Minibinder design against a Vibrio cytolysin secretion protein

The target was a cytolysin secretion protein from Vibrio, possibly a single domain of it. Its site combined a strand and neighbouring loops with flanking helices that carried both acidic and basic side chains. Structures and binding outcomes here all came from computation, not experiment.

Target sequence: MLNNKNRNVGRLTVLCCLFAANTFADVQILGSESELSQTIADQYQQNVTLFNGQLNSNDVLYVNVGTATDDEITQAKSHIISGSTVVIDLTQIAGDDARLDWSQKLTGLGLSAPVVVTGVYQGDALVNAIVSDVTDENDNPINDPQAELESVKLSLTHALDRFQSEGK

Starting binder, 68 residues: MIRIREPKDGFNFTLHISAEGGEIVELHYDAETGELYEKDEETKEWKLSDWRIRLVDGEIQISPPKPQ

In silico complex, binder last:
Amino acid sequence: MLNNKNRNVGRLTVLCCLFAANTFADVQILGSESELSQTIADQYQQNVTLFNGQLNSNDVLYVNVGTATDDEITQAKSHIISGSTVVIDLTQIAGDDARLDWSQKLTGLGLSAPVVVTGVYQGDALVNAIVSDVTDENDNPINDPQAELESVKLSLTHALDRFQSEGK
Amino acid sequence: MIRIREPKDGFNFTLHISAEGGEIVELHYDAETGELYEKDEETKEWKLSDWRIRLVDGEIQISPPKPQ
């Protein structure tokens, strides 16, 4: 429902907005922390904690696939299937084919993206949001790793807004 | 360009794409028609998307509209 016009709908966030729903949610980590997990925590004023065995409905599970153990991957899959909000960080996975394999394994839908966010959105059982890379005018990757990282951070937080607040 | 491994038979999917600048585009692929739909932010209805789609060797490839 939302694209670059989110500003029009977000102004009328009356019902539960006075409490800023989701401000008390945690970011729980499988694998290692990263700039992306810290960005999520900073954006939503959440604490970053290692996964503690249970997710509350407002928690975000962050999975660093490049550093996660097999057991952590199995836990992540279980939470994805259950409809939890999960950030799947594939930035340390080299190449589109490997990213397709990993996202297929974790979500059931193979996607060539550096980050995939999955969860329940507007009543749908499972929705995947793709966080895209930064490219130049010819669809070539930009050779500026910091610019790419900042763009991924911005896109990630925008995607999470859809899952946590239904369209801010 | 976004590559999607072809879903199994009749599998529809909806993508929320975070594009450059933080914009969100909602795309729906209908496997029966092979068409790509986009949610209109103002009307909240699905319409055929200007995003490009092609099927190549077991992949669905989705590209943004050609820039001006």

In the starting model, the binder's first strand paired with the backbone of target G110 and S112. Binder R3 and R5 formed salt bridges with target D97 and D101, while I4, F11 and F13 lay against target L109. On the third strand, binder E26 paired with target R162. Each design was made from the running best and compared with it, and all mutations were in the binder.

With R3M/E41Q, the binder was predicted to bind less strongly. M3 kept the backbone hydrogen bonds to target S112 but gave up arginine's salt bridge to D97 and its contact with L100. Loop residue 41 went from no steady contact to grazing target R162. The lost charge pair was a plausible cause, although the pose shifted and neither mutation was tested alone.

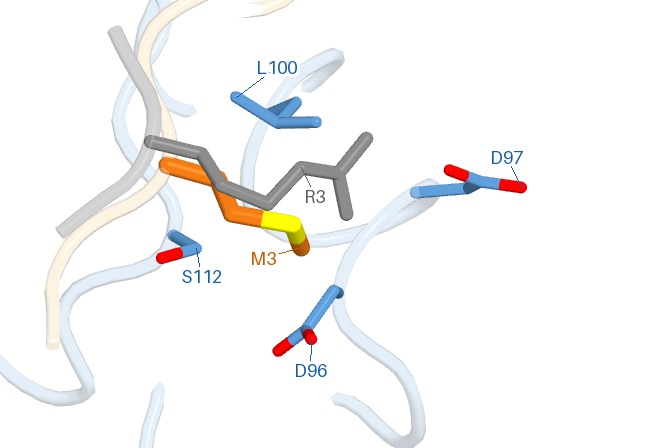
R3M beside target D96, D97, L100 and S112, with the old side chain gray, the new one orange and target residues blue. In every panel, a dashed line is a polar contact in that particular model; the text goes by what most predictions agree on, which may be fewer bonds.

Incorporating E41S left predicted affinity about the same. Neither glutamate nor serine held a steady contact from this loop. The pose shifted, bringing binder H16 and S18 against target L126 to N128 with no net benefit, and the starting design was kept.

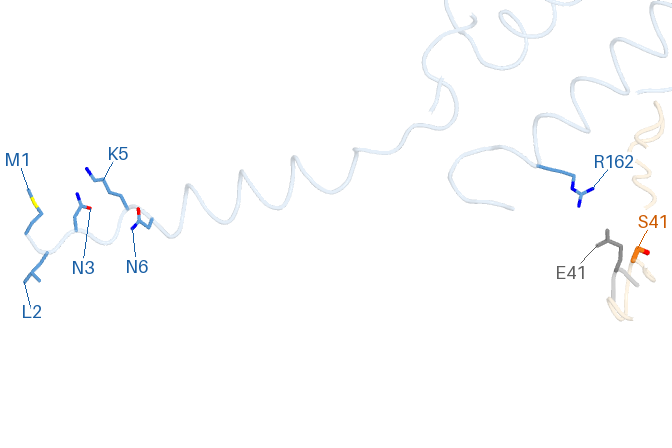
E41S with target R162 and N-terminal residues including M1, K5 and N6.

After A19M, the binder was predicted to hold the target more tightly, and this became the running best. Alanine on the second strand had made no steady contact, and methionine only brushed target V134. A longer nonpolar side chain could suit that neighbour, but so light a contact did not explain the gain.

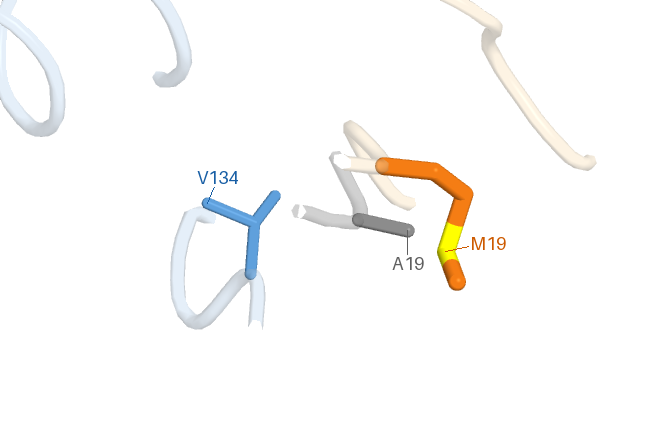
A19M near target V134, with the old binder laid onto the new pose.

For G22D/E26D, the computed call was much weaker binding. On the third strand, G22 had grazed target L154, and D22 grazed H158 instead. D26 kept the salt bridge to target R162 but lost glutamate's packing on H158, and binder P7 left target L109. The shorter acid or the loss of glycine's flexibility may have mattered, but their effects could not be separated.

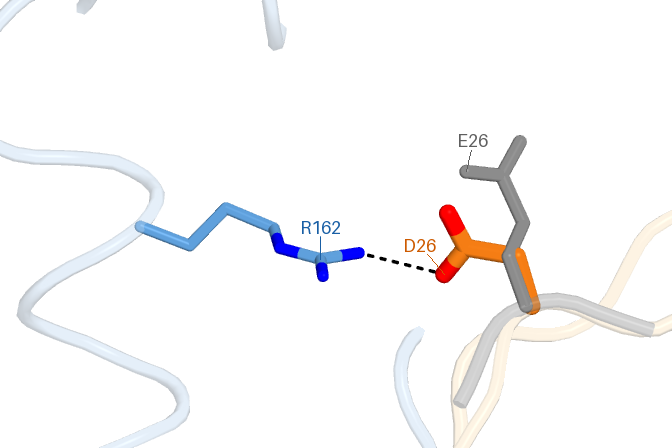
E26D beside target R162, with the old binder laid onto the new pose.

With H16F/S18L, the modelled complex seemed more loosely bound. On the second strand, H16 had hydrogen-bonded to target N128 and H158, and S18 to S151 and S155. F16 kept its backbone pairing and packed broadly, and L18 rested on target S151 and L154, but neither side chain could form hydrogen bonds. This suggested that nonpolar bulk was a poor substitute among these polar neighbours.

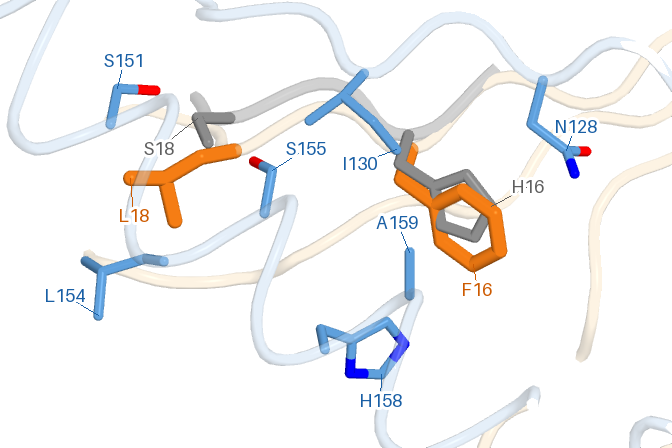
H16F/S18L among target N128, I130, S151, L154, S155, H158 and A159.

Edited by M1Q/I4V, the binder was expected to bind more strongly, and both mutations joined A19M in the running best. Q1 skimmed target S112 as methionine had, and V4, on the first strand, packed on L109 and L111 as isoleucine had. The pose shifted, setting binder L15 against target L111 and V127 while P7 and F11 left L109. The gain may have come from this reseating, since the mutated residues kept the same partners.

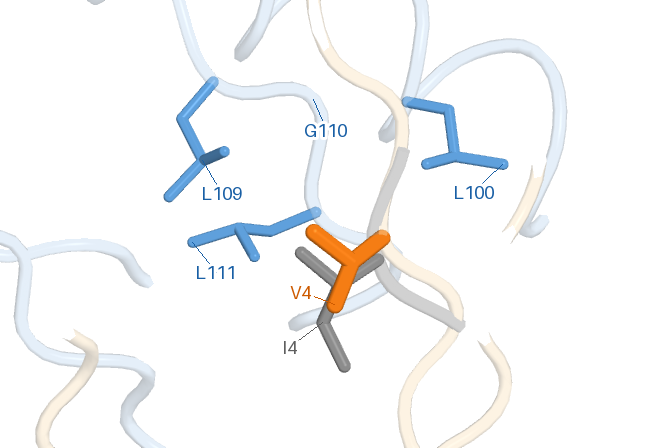
I4V beside target L100, L109, G110 and L111.

Incorporating I17V/E20P did not appreciably alter predicted affinity, so it was not kept. V17 preserved the second strand's contact with target V131. Loop residue E20 had hydrogen-bonded to target S151 and, through its backbone, to D133, S155 and H158, whereas proline only packed on D133. Removing an acid from beside the acidic D133 may have offset those losses.

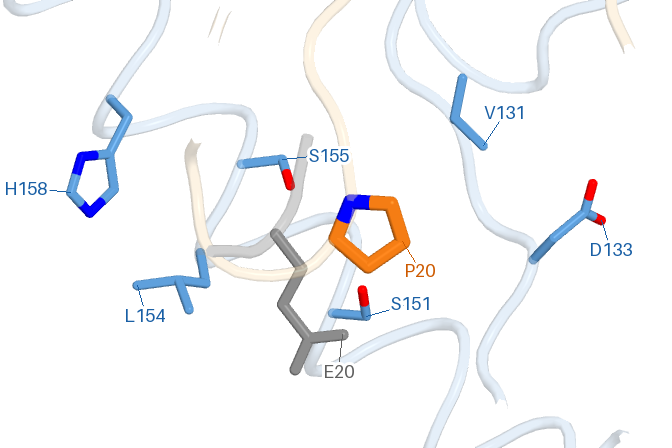
E20P with target V131, D133, S151, L154, S155 and H158.

After I17V/E26Q, the binder was predicted to hold on far more loosely. Neutral Q26 lost the salt bridge to target R162. The pose shifted, V17 left target V131 to graze L100, G110 and L111, and binder L15 lost V127. Since I17V had been tolerated alongside E20P, the damage probably involved the lost charge or this particular combination.

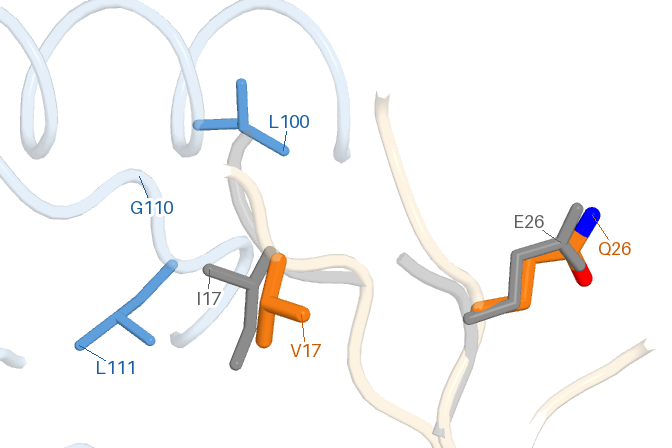
I17V/E26Q with target L100, G110 and L111, the old binder laid onto the new pose.

For V4I/E26Q, the computed call was essentially unchanged, and the running best stayed. I4 packed on target L109 and L111 just as valine had. Q26 again gave up the salt bridge and only skimmed target Y121 and R162, while binder E59 came near the like-charged D97. The E26 charge therefore seemed dispensable in at least one setting.

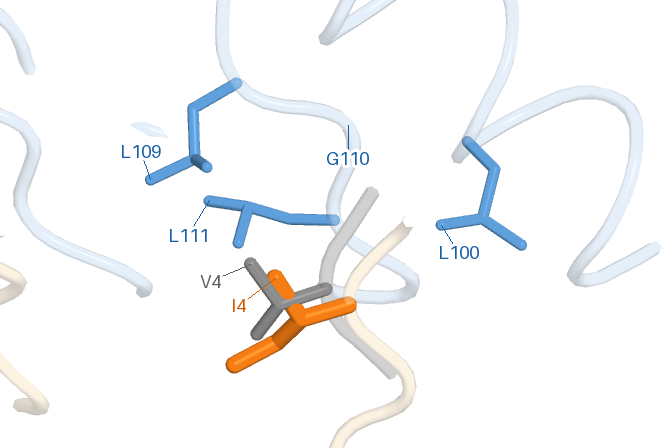
V4I beside target L100, L109, G110 and L111.

With E20P alone, the modelled complex seemed just as tightly bound, and the mutation was not retained. Proline traded glutamate's hydrogen bonds and its unfavourable closeness to target D133 for packing on V131. Binder S18 gained contact with target I130, and the M19 backbone bonded to S155, which may have compensated.

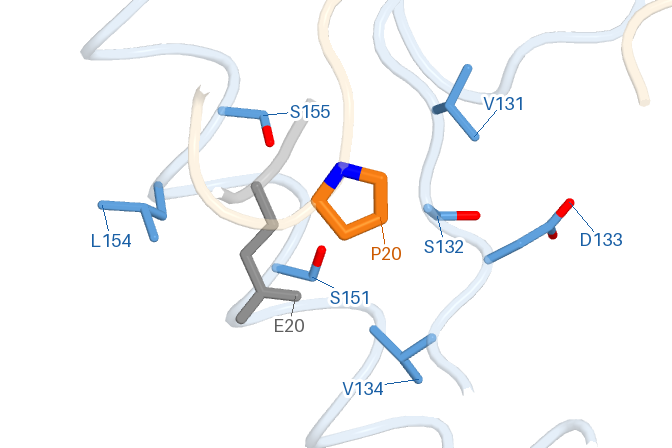
E20P with target V131 to V134, S151, L154 and S155.

Edited by G22M, the binder was expected to bind about as strongly, so glycine stayed. Glycine had grazed target H158, and methionine only grazed H158 and S155. Binder E23 gained a salt bridge to target R162, while I17 lost V131. Position 22 apparently had room for a larger side chain but offered it little to grip.

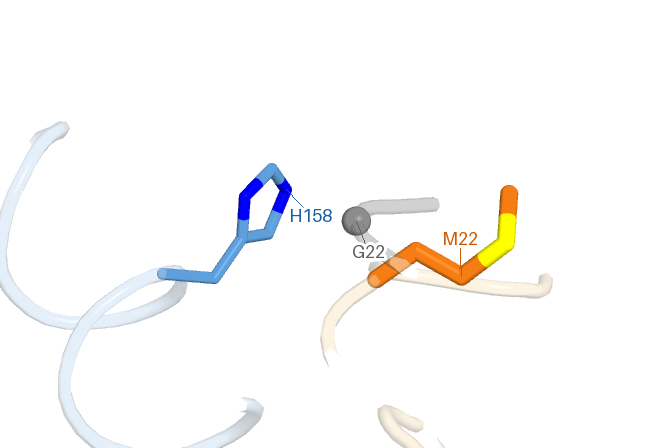
G22M beside target H158.

Incorporating I2A/E26Q sharply reduced predicted affinity. On the first strand, I2 had packed on target V131, and E26 had paired with R162. The variant had no reliable placement on the target, so its contacts could not be read. Losing a nonpolar contact together with a charge pair may have been too much, but I2A was never tested alone.

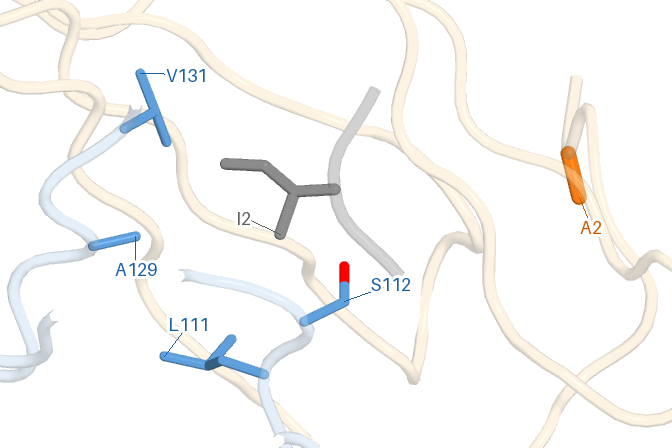
I2A near target L111, S112, A129 and V131, with the variant laid onto the earlier design's pose.

After D9N, the predicted hold was about as tight as that of the running best, which stayed. Neither the acid nor the amide made steady contact from this loop, consistent with a charge that mattered little to the interface.

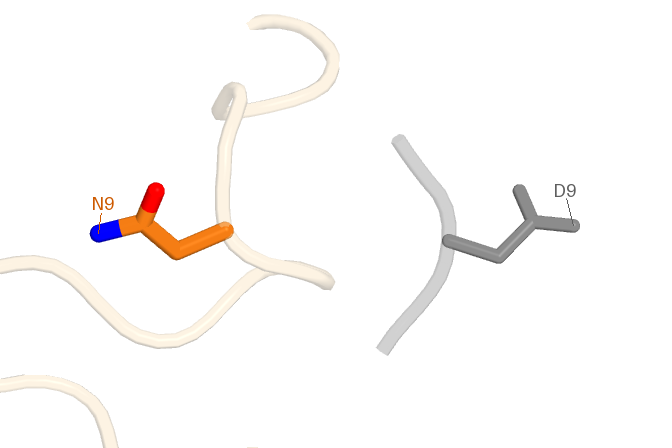
D9N, with the old binder laid onto the new pose and no target residue close enough to draw.

For I17V/E26M, the computed call was little change, and neither mutation was kept. V17 stayed on target V131, while M26 replaced the salt bridge with light contact to Y121 and R162. Unlike I17V/E26Q, this design held its pose, although the contacts did not reveal why.

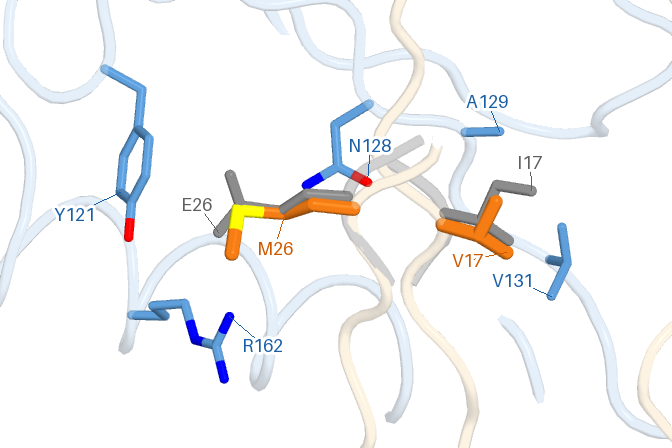
I17V/E26M with target Y121, N128, A129, V131 and R162.

With E41A, the modelled complex seemed about as tightly bound, so glutamate remained. In the running best, E41 formed a salt bridge to target R162. Alanine lost it, and the binder I24 backbone also lost its bond to R162, suggesting that these contacts contributed little.

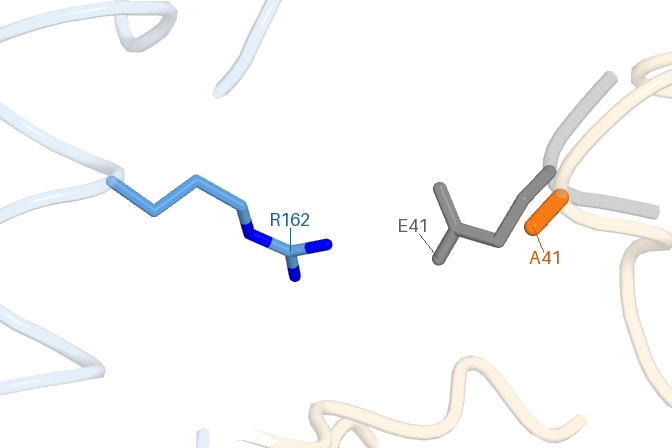
E41A near target R162.

Edited by R5L, the binder was expected to bind less strongly. Leucine kept the first strand's backbone bond to target G110 and its packing on L100 and Q104, but could not form the salt bridge to D101. Binder I24 and E41 also lost their bonds to target R162. Because E41A had shed those without evident cost, the missing D101 pairing was the likelier cause.

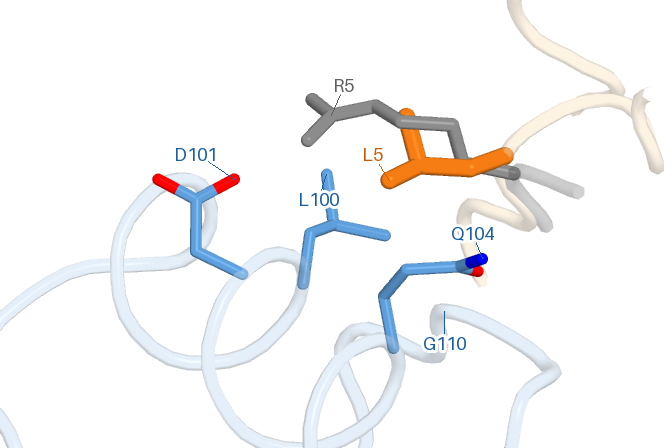
R5L with target L100, D101, Q104 and G110.

The overall best design carried M1Q/I4V/A19M. It was predicted to bind far better than the start, with a confidently modelled interface.

Final binder: QIRVREPKDGFNFTLHISMEGGEIVELHYDAETGELYEKDEETKEWKLSDWRIRLVDGEIQISPPKPQ

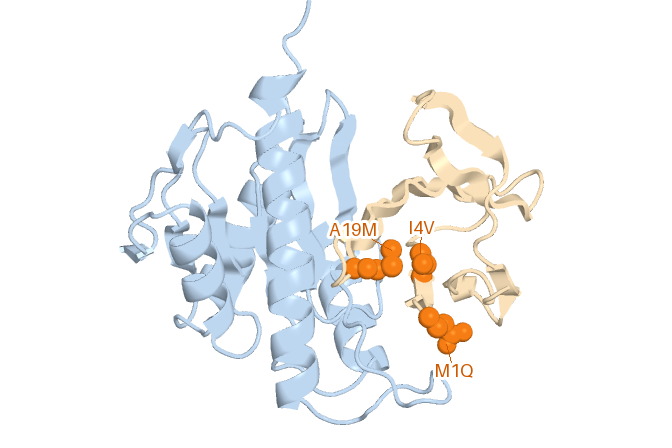
The final complex, with the target pale blue, the binder pale orange and side chains that differ from the start as orange spheres.

The predictions favored a binder whose first strand paired with target G110 and S112, and whose second paired with V127, A129 and V131. Arginine at binder position 5, facing target D101, had the most direct support, with weaker evidence for arginine at 3, facing D97. Nonpolar side chains at binder 2, 4, 13, 15 and 17 covered target L109, L111, V127 and V131, and either valine or isoleucine could serve at 4 and 17. Methionine was preferred to alanine at 19, where it ended up against target V131.

Binder positions 9, 20, 22 and 41 tolerated the single mutations tried. The predictions argued against removing the charge at 5 or making 16 and 18 both bulky and nonpolar. Glutamate was the safer choice at 26, facing target R162: it could sometimes be replaced, but every large predicted loss came from changing it together with another residue.